The target is the anti-sigma F factor of Bacillota: MDYTYQGSICSDLGLVKNFVENILERLDKVIDDKDAIFEIKLIINELIINSIFHGNKYIESKKVQLGIELKNNKLVIYVKDEGTGIHYDFESYNPMELKCRGRGLVLVEGLSDELILDRNTVTAVKYLS

The starting binder is a nanobody: QVQLQESGGGLVQAGGSLRLSCTASGRTVDKYRMGWFRQAPGKDREFVAAITASGVFTDNAGSVKGRFTISRDNAKNTVYLQMNSLKPEDTAVYYCAATRSKVTLPGGNFDYWGQGTQVTVSS

Computed backbone of the complex, before any changes:
């Protein structure tokens, strides 16, 4: 049960619904758990919206890149924007950074098993049963 | 509490290889971010490599990039550091570190530390 997707979308909120629905139609063919599909939908939506709003600042010419990989029941979803990103050195980490990116990333953190913040890329990892 | 035990250190000639192991006890570390640090005499402890709980992301210090590879085997509760193309400046005590975190940032502090294993690279 393997799946890979890579695509992009302009920073236009009006395009997000159809973009995500098309991706979920493909995922629904490889994932039988409807609760998992709903949670994945929420994760993808919040990651894309976070990148459009906080990363790209609604600049429509800036793109959000979406990657999805499912292998051995490990789902990896990442989004990459064209913003300046989050840059941490080892000694200056600020644990409040997740809260500063708004409620959407808190929801993603709650629905996923691991959340990785690396510059202008946010990655969610979710283990499927 | 997590207890960490390093092994695999020793004396090796420049250009050689070593594989360090760090076995955890007390808890399974499948939800722990793991890392390797090193400290040469008279120097501050420095970051070497880290791996996320899921293994999806790894990070290496620039000085070891392309030469050292961090990996993990959660079934054995163990993290590894494969060290290739060793140089005399890699001589140090190597420490395993762990912290439980669901949200991973590339930097960050570690809560648990091993006792260290000596690696000596001769010319």
């Amino acid at each position: 049960m393997d799946y890979t997707y890579q695509g992009s979308i302009c920073s236009d909120l009006g395009l997000v619904k159809n973009f995500v629905e098309n991706i979920l139609e493909r995922l629904d063919k490889v994932i039988d758990d409807k609760d998992a599909i709903f949670e994945i939908k929420l994760i993808i939506n919040e990651l894309i919206i976070n990148s459009i709003f906080h990363g790209n600042k609604y600049i429509e010419s800036k793109k959000v890149q979406l990657g999805i990989e499912l292998k051995n029941n490990k789902l990896v979803i990442y989004v990459k924007d064209e913003g300046t990103g989050i840059h941490y050195d080892f000694e200056s980490y600020n644990p409040m950074e997740l809260k500063c990116r708004g409620r959407g990333l808190v929801l993603v953190e709650g629905l996923s098993d691991e959340l990785i913040l690396d510059r202008n890329t946010v990655t969610a990892v979710k283990y499927l049963s | 509490q997590v207890q960490l035990q390093e092994s695999g250190g020793g004396l090796v000639q420049a250009g050689g290889s070593l594989r360090l192991s760090c076995t955890a006890s007390g808890r399974t570390v499948d939800k722990y971010r793991m890392g390797w640090f090193r400290q040469a005499p008279g120097k501050d402890r420095e970051f070497v490599a880290a791996i996320t709980a899921s293994g999806v992301f790894t990070d290496n210090a620039g000085s070891v990039k392309g030469r050292f590879t961090i990996s993990r085997d959660n079934a054995k509760n163990t993290v590894y550091l494969q060290m290739n193309s060793l140089k005399p400046e890699d001589t140090a005590v190597y420490y395993c570190a762990a912290t439980r975190s669901k949200v991973t940032l590339p930097g960050g502090n570690f809560d648990y530390w091993g006792q260290g294993t000596q690696v000596t690279v001769s010319s």

The site centres on a target strand, D113 to D118, with neighbouring strands, helical E109 and a loop bearing Y88, F90 and Y93. Numbering is sequential along each chain, without an antibody scheme. All structures and binding outcomes here are computed, not measured. The parent sequence is the best design so far, initially the starting nanobody.

## Round 1: A53P

Binder A53, in CDR2, has no assignable contacts because the starting nanobody cannot be placed reliably. Is A53P predicted to help binding, hinder it, or neither?

Result: Neither, really. Proline rests against target E114 without evident benefit, so alanine stays.

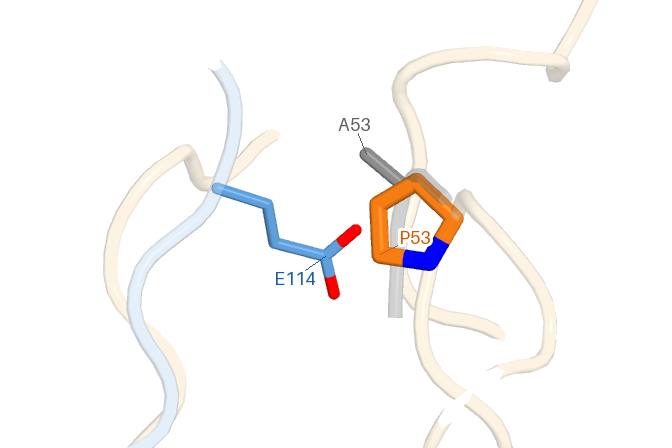
A53P beside target E114, with the old side chain gray, the new orange and the target blue. Here and below, any dashes link polar atoms that lie close in one sampled model; the text goes by what most predictions agree on, which may be fewer bonds.

## Round 2: A53G

A53G instead removes that alanine's methyl group. Is modelled binding tighter, looser or the same?

Result: Tighter, and A53G is kept. The G53 backbone hydrogen-bonds to target E114, perhaps helped by glycine's flexibility.

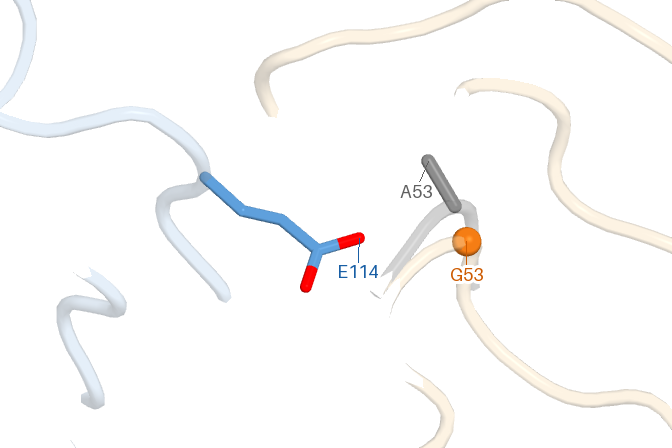
A53G beside target E114.

## Round 3: D59F+G108Y

Binder D59 in CDR2 has no consistent contact, while G108 in CDR3 grazes target F90. Is D59F+G108Y expected to make the binder less sticky?

Result: Yes, much less, and the pair is dropped. No reliable pose remains. Either added ring might crowd the interface or distort its loop.

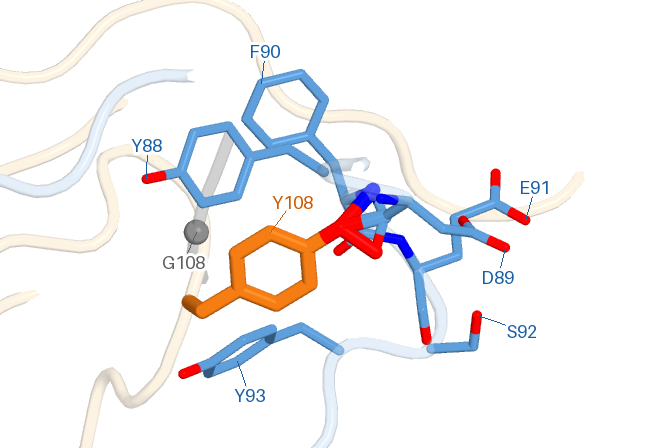
G108Y beside target residues Y88 to Y93.

## Round 4: F57Y

Binder F57 in CDR2 lies against target I116 and D118. With F57Y as the only difference, would predicted binding stay the same?

Result: Yes, about the same, so F57 stays. Tyrosine keeps both contacts and hydrogen-bonds to D118, which may only repay the cost of shedding water.

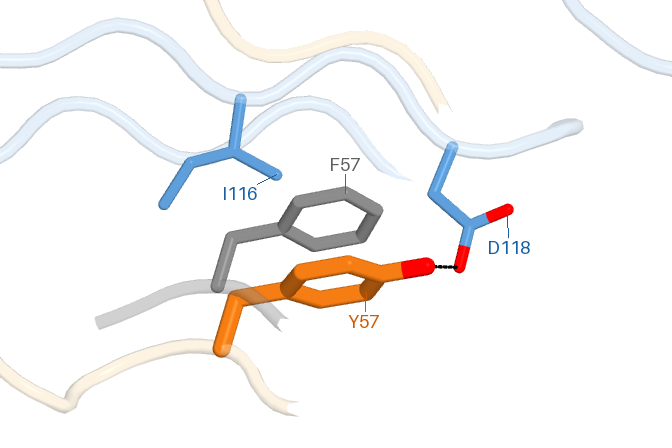
F57Y with target I116 and D118.

## Round 5: T104I

Binder T104 in CDR3 touches target I116 and forms backbone hydrogen bonds with target L115 and L117. Is T104I worth making?

Result: Not for binding; little change is expected, and T104 stays. Isoleucine preserves those interactions and reaches target E114, while binder V103 gains contact with target E109. The backbone pairing apparently suits either branched side chain.

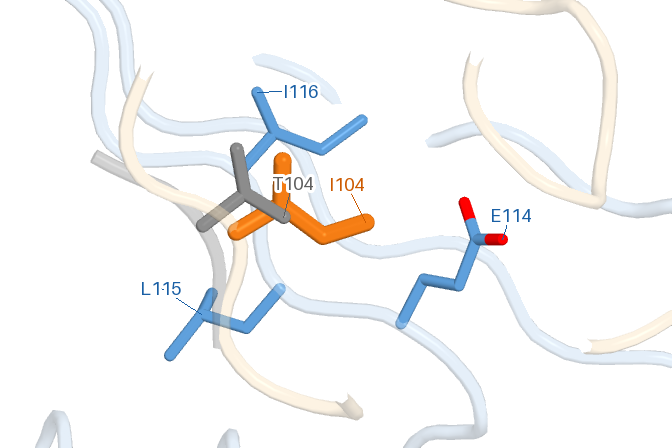
T104I with target E114, L115 and I116.

## Round 6: F57N+T104I

Binder F57 and T104 both touch target I116. Is F57N+T104I a predicted help, a hindrance, or neither?

Result: A hindrance, so neither is kept. The binder's placement becomes uncertain. Since T104I alone is neutral, losing the ring at 57 is the likely cause.

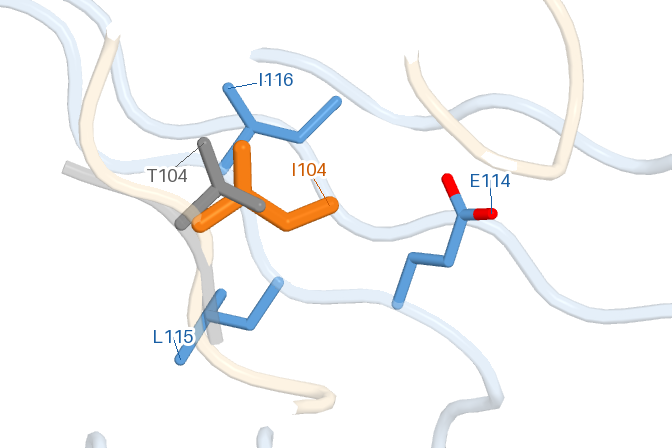
T104I, one of the pair, with target E114, L115 and I116.

## Round 7: T52L

Binder T52 in CDR2 also leans on target I116. Does T52L give tighter, looser or unchanged binding in the model?

Result: Far looser, so T52 stays. No dependable complex emerges, possibly because leucine is too bulky here.

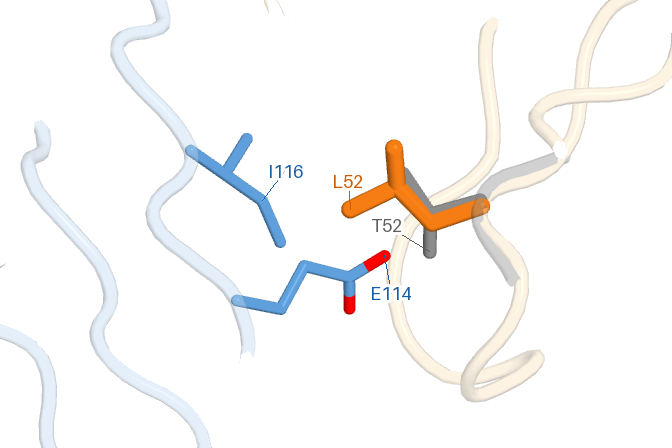
T52L laid onto the earlier pose, with target E114 and I116.

## Round 8: G55E

Binder G55 in CDR2 makes no lasting target contact. Does G55E lower predicted stickiness?

Result: No, it raises it, and G55E joins the parent sequence. Glutamate finds no steady partner either, and binder K102 loses its salt bridge to target E109. The contacts do not explain the gain.

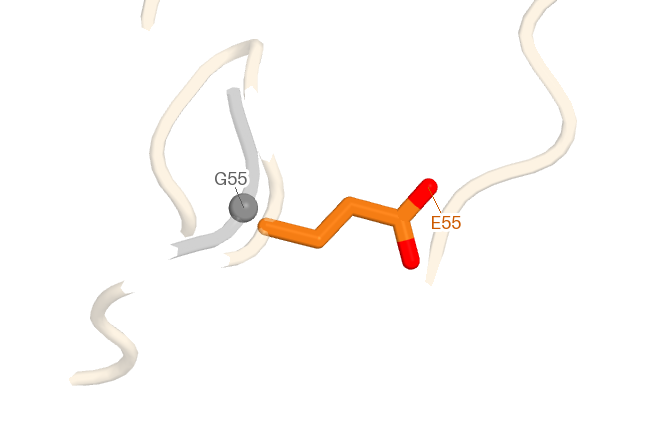
G55E, with no target residue near enough to draw.

## Round 9: V56I+F57Y

Binder V56 in CDR2 nestles against target V76, I116 and V125, and binder F57 against target I116 and D118. Would V56I+F57Y leave computed binding unchanged?

Result: No, it would decrease, and the pair is dropped. I56 trades target V76 for T123, Y57 hydrogen-bonds to target D118, and binder S54 gains contact with target V125. F57Y alone is neutral in round 4, which suggests that isoleucine fits this hydrophobic patch less well.

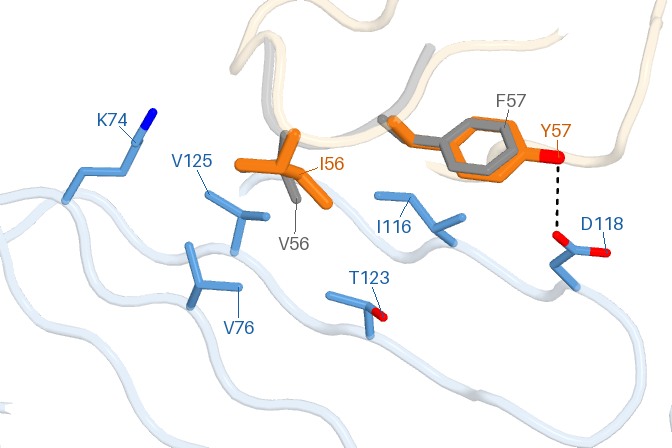
V56I+F57Y with target V76, I116, D118, T123 and V125.

## Round 10: K102D

Binder K102 in CDR3 hydrogen-bonds to the backbones of target E109 and S112, touches E109 and D113, and pairs backbones with target L115. Is K102D worthwhile?

Result: Probably not; binding is predicted to fall sharply, and K102 stays. The pose becomes unreliable. Aspartate is short, cannot donate lysine's side-chain hydrogen bonds, and is probably repelled by this acidic patch.

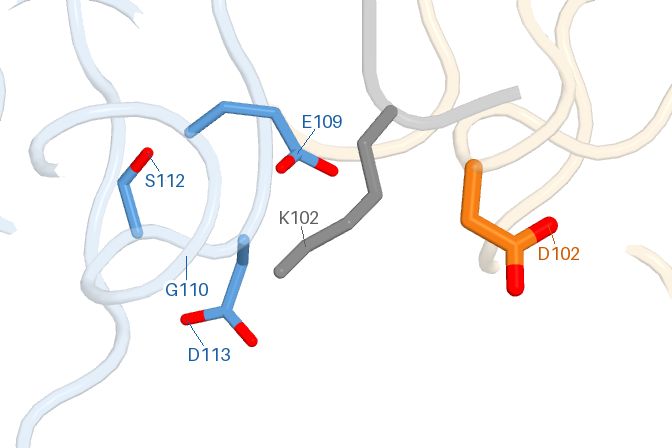
K102D laid onto the earlier pose, with target E109, G110, S112 and D113.

## Round 11: V103Y+G107E

In CDR3, binder V103 sits against target Y93 and L117, while binder G107 brushes target F90. Is V103Y+G107E expected to help, hinder, or do neither?

Result: It hinders and is discarded. The binder has no clear placement. Tyrosine's bulk or the loss of a flexible glycine could be responsible.

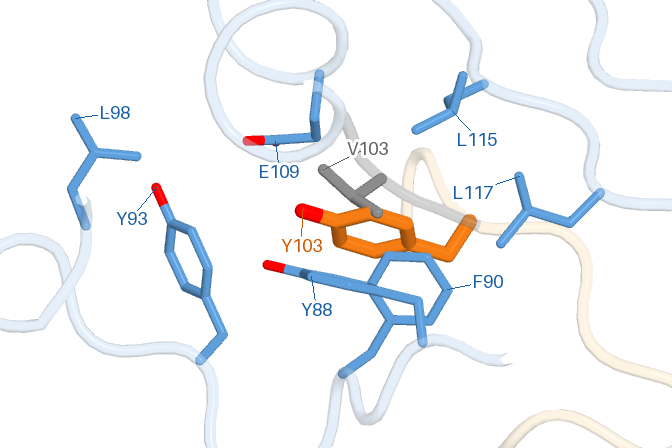
V103Y with target residues including Y93, E109 and L117.

## Round 12: T52P

T52P puts proline where binder threonine meets target I116. Is predicted binding tighter, looser or the same?

Result: Far looser, and the parent sequence stands. The complex cannot be modelled confidently; proline may distort the backbone leading into CDR2.

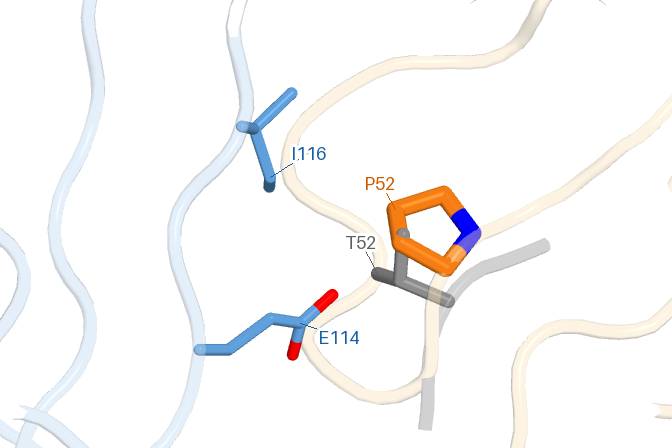
T52P with target E114 and I116.

## Round 13: L105W

Binder L105 in CDR3 contacts target Y88, Y93 and L117. Does L105W make the modelled binder less sticky?

Result: No, about equally sticky, so L105 stays. Tryptophan keeps target Y93 and exchanges Y88 and L117 for F90, apparently an even trade.

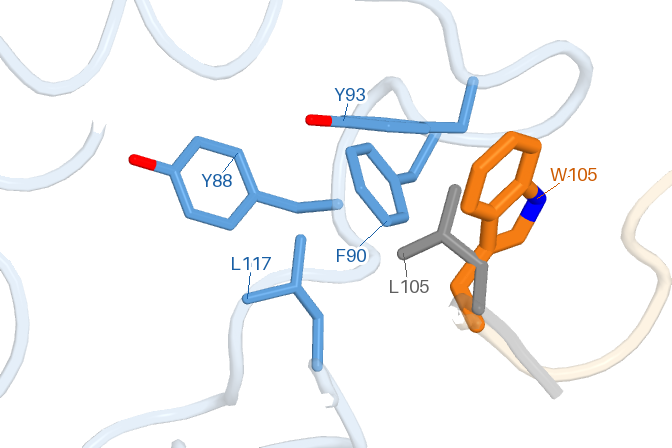
L105W with target Y88, F90, Y93 and L117.

## Round 14: F57I+G107D

Binder F57 rests on target I116 and D118, and binder G107 skims target F90. Would predicted binding hold steady with F57I+G107D?

Result: No, it would drop greatly, so neither is adopted. No trustworthy pose is found. The lost ring, the new charge near target E91, or both may be responsible.

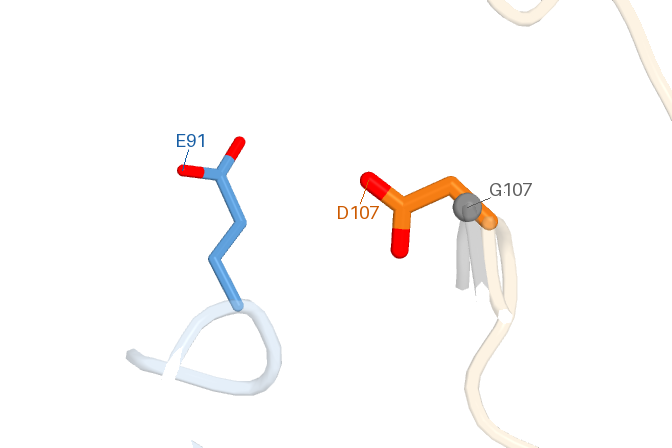
G107D beside target E91.

## Round 15: T104I+L105T

Binder T104 pairs with the target strand and touches its I116, while binder L105 meets target Y88, Y93 and L117. Is T104I+L105T worth trying?

Result: Probably, yes. A gain is predicted, and both are carried forward. I104 adds target E114, T105 keeps leucine's partners, and binder T52 eases away from target I116. T104I alone is neutral in round 5, so the smaller, polar T105 may matter, by itself or through the combination.

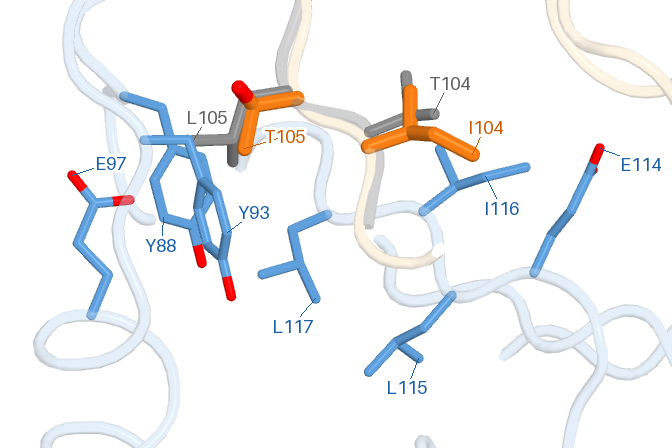
T104I+L105T with target Y88, Y93 and E114 to L117.

## Round 16: V56L

Binder V56 occupies the patch formed by target V76, I116 and V125. Is V56L a predicted help, a hindrance, or neither?

Result: A large hindrance, so V56 stays. The binder loses its well-defined placement. Together with round 9, this suggests little room for anything larger than valine.

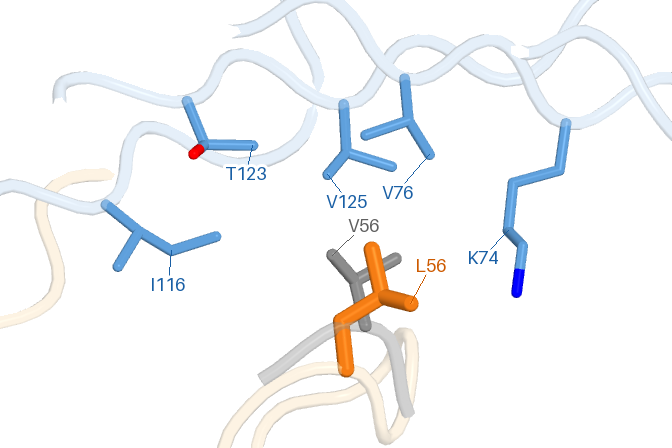
V56L with target K74, V76, I116, T123 and V125.

## Round 17: T52S

Binder T52 now only grazes target E114 and I116. With T52S, is computed binding tighter, looser or the same?

Result: Tighter, and T52S is kept. Serine just brushes E114, so contacts offer little explanation. Given the leucine and proline results, a small, unconstrained residue may let CDR2 settle better.

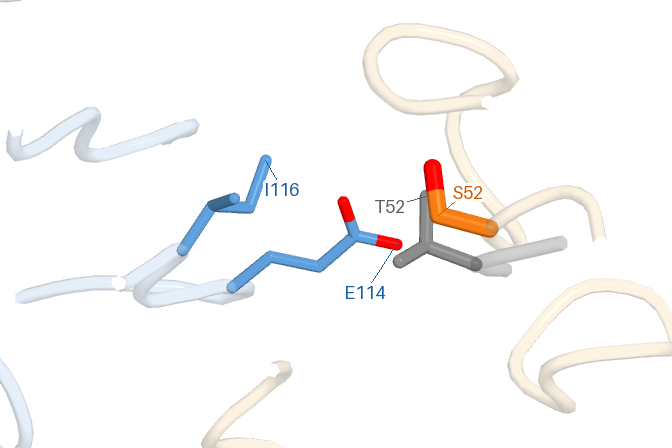
T52S with target E114 and I116.

## Round 18: F57Y

In the updated parent sequence, binder F57 still touches target I116 and D118. Is F57Y expected to reduce stickiness here?

Result: No, it stays about equal, and F57 remains. The hydrogen bond to D118 returns, again without evident benefit.

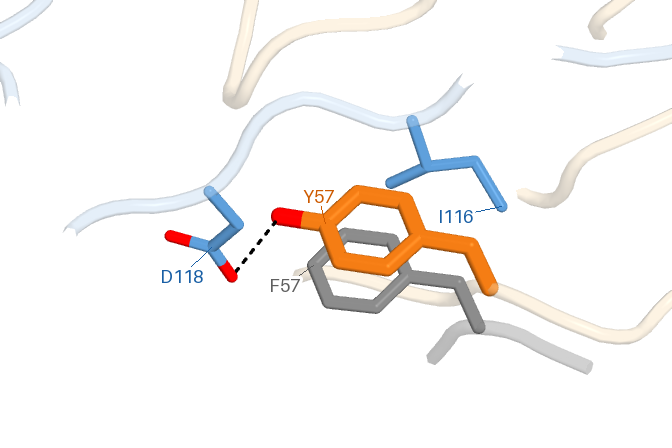
F57Y with target I116 and D118.

## What the target favors

The best design carries T52S+A53G+G55E+T104I+L105T. It has a confidently modelled interface and is predicted to bind far better than the start.

Its sequence is: QVQLQESGGGLVQAGGSLRLSCTASGRTVDKYRMGWFRQAPGKDREFVAAISGSEVFTDNAGSVKGRFTISRDNAKNTVYLQMNSLKPEDTAVYYCAATRSKVITPGGNFDYWGQGTQVTVSS

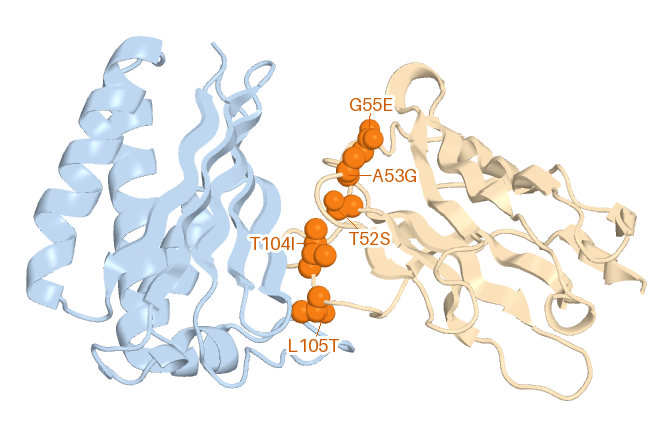
The final complex, with the target pale blue, the binder pale orange and changed side chains as orange spheres.

The predictions favor a CDR3 that pairs backbones with target L115 and L117 through binder K102 and I104. Lysine suits the acidic surroundings of 102, and compact V103 meets target Y93, E109 and L117. I104 and T105 are favored together, with T105 against target Y88. Binder P106 touches target F90 and D118, and binder N109 hydrogen-bonds to the backbone of target E91, though neither is tested by replacement.

In CDR2, the predictions favor small residues near target E114: serine at 52, then G53 and S54, which supply hydrogen bonds. Glutamate is preferred at 55 for unclear reasons. Around target I116, they favor valine at binder position 56 and either phenylalanine or tyrosine at 57.

They disfavor leucine or proline at binder position 52, larger side chains at 56 and aspartate at 102. Removing the ring at 57 or replacing binder G107 or G108 also looks risky, although that evidence comes only from paired replacements. An extra contact alone does not ensure better predicted binding.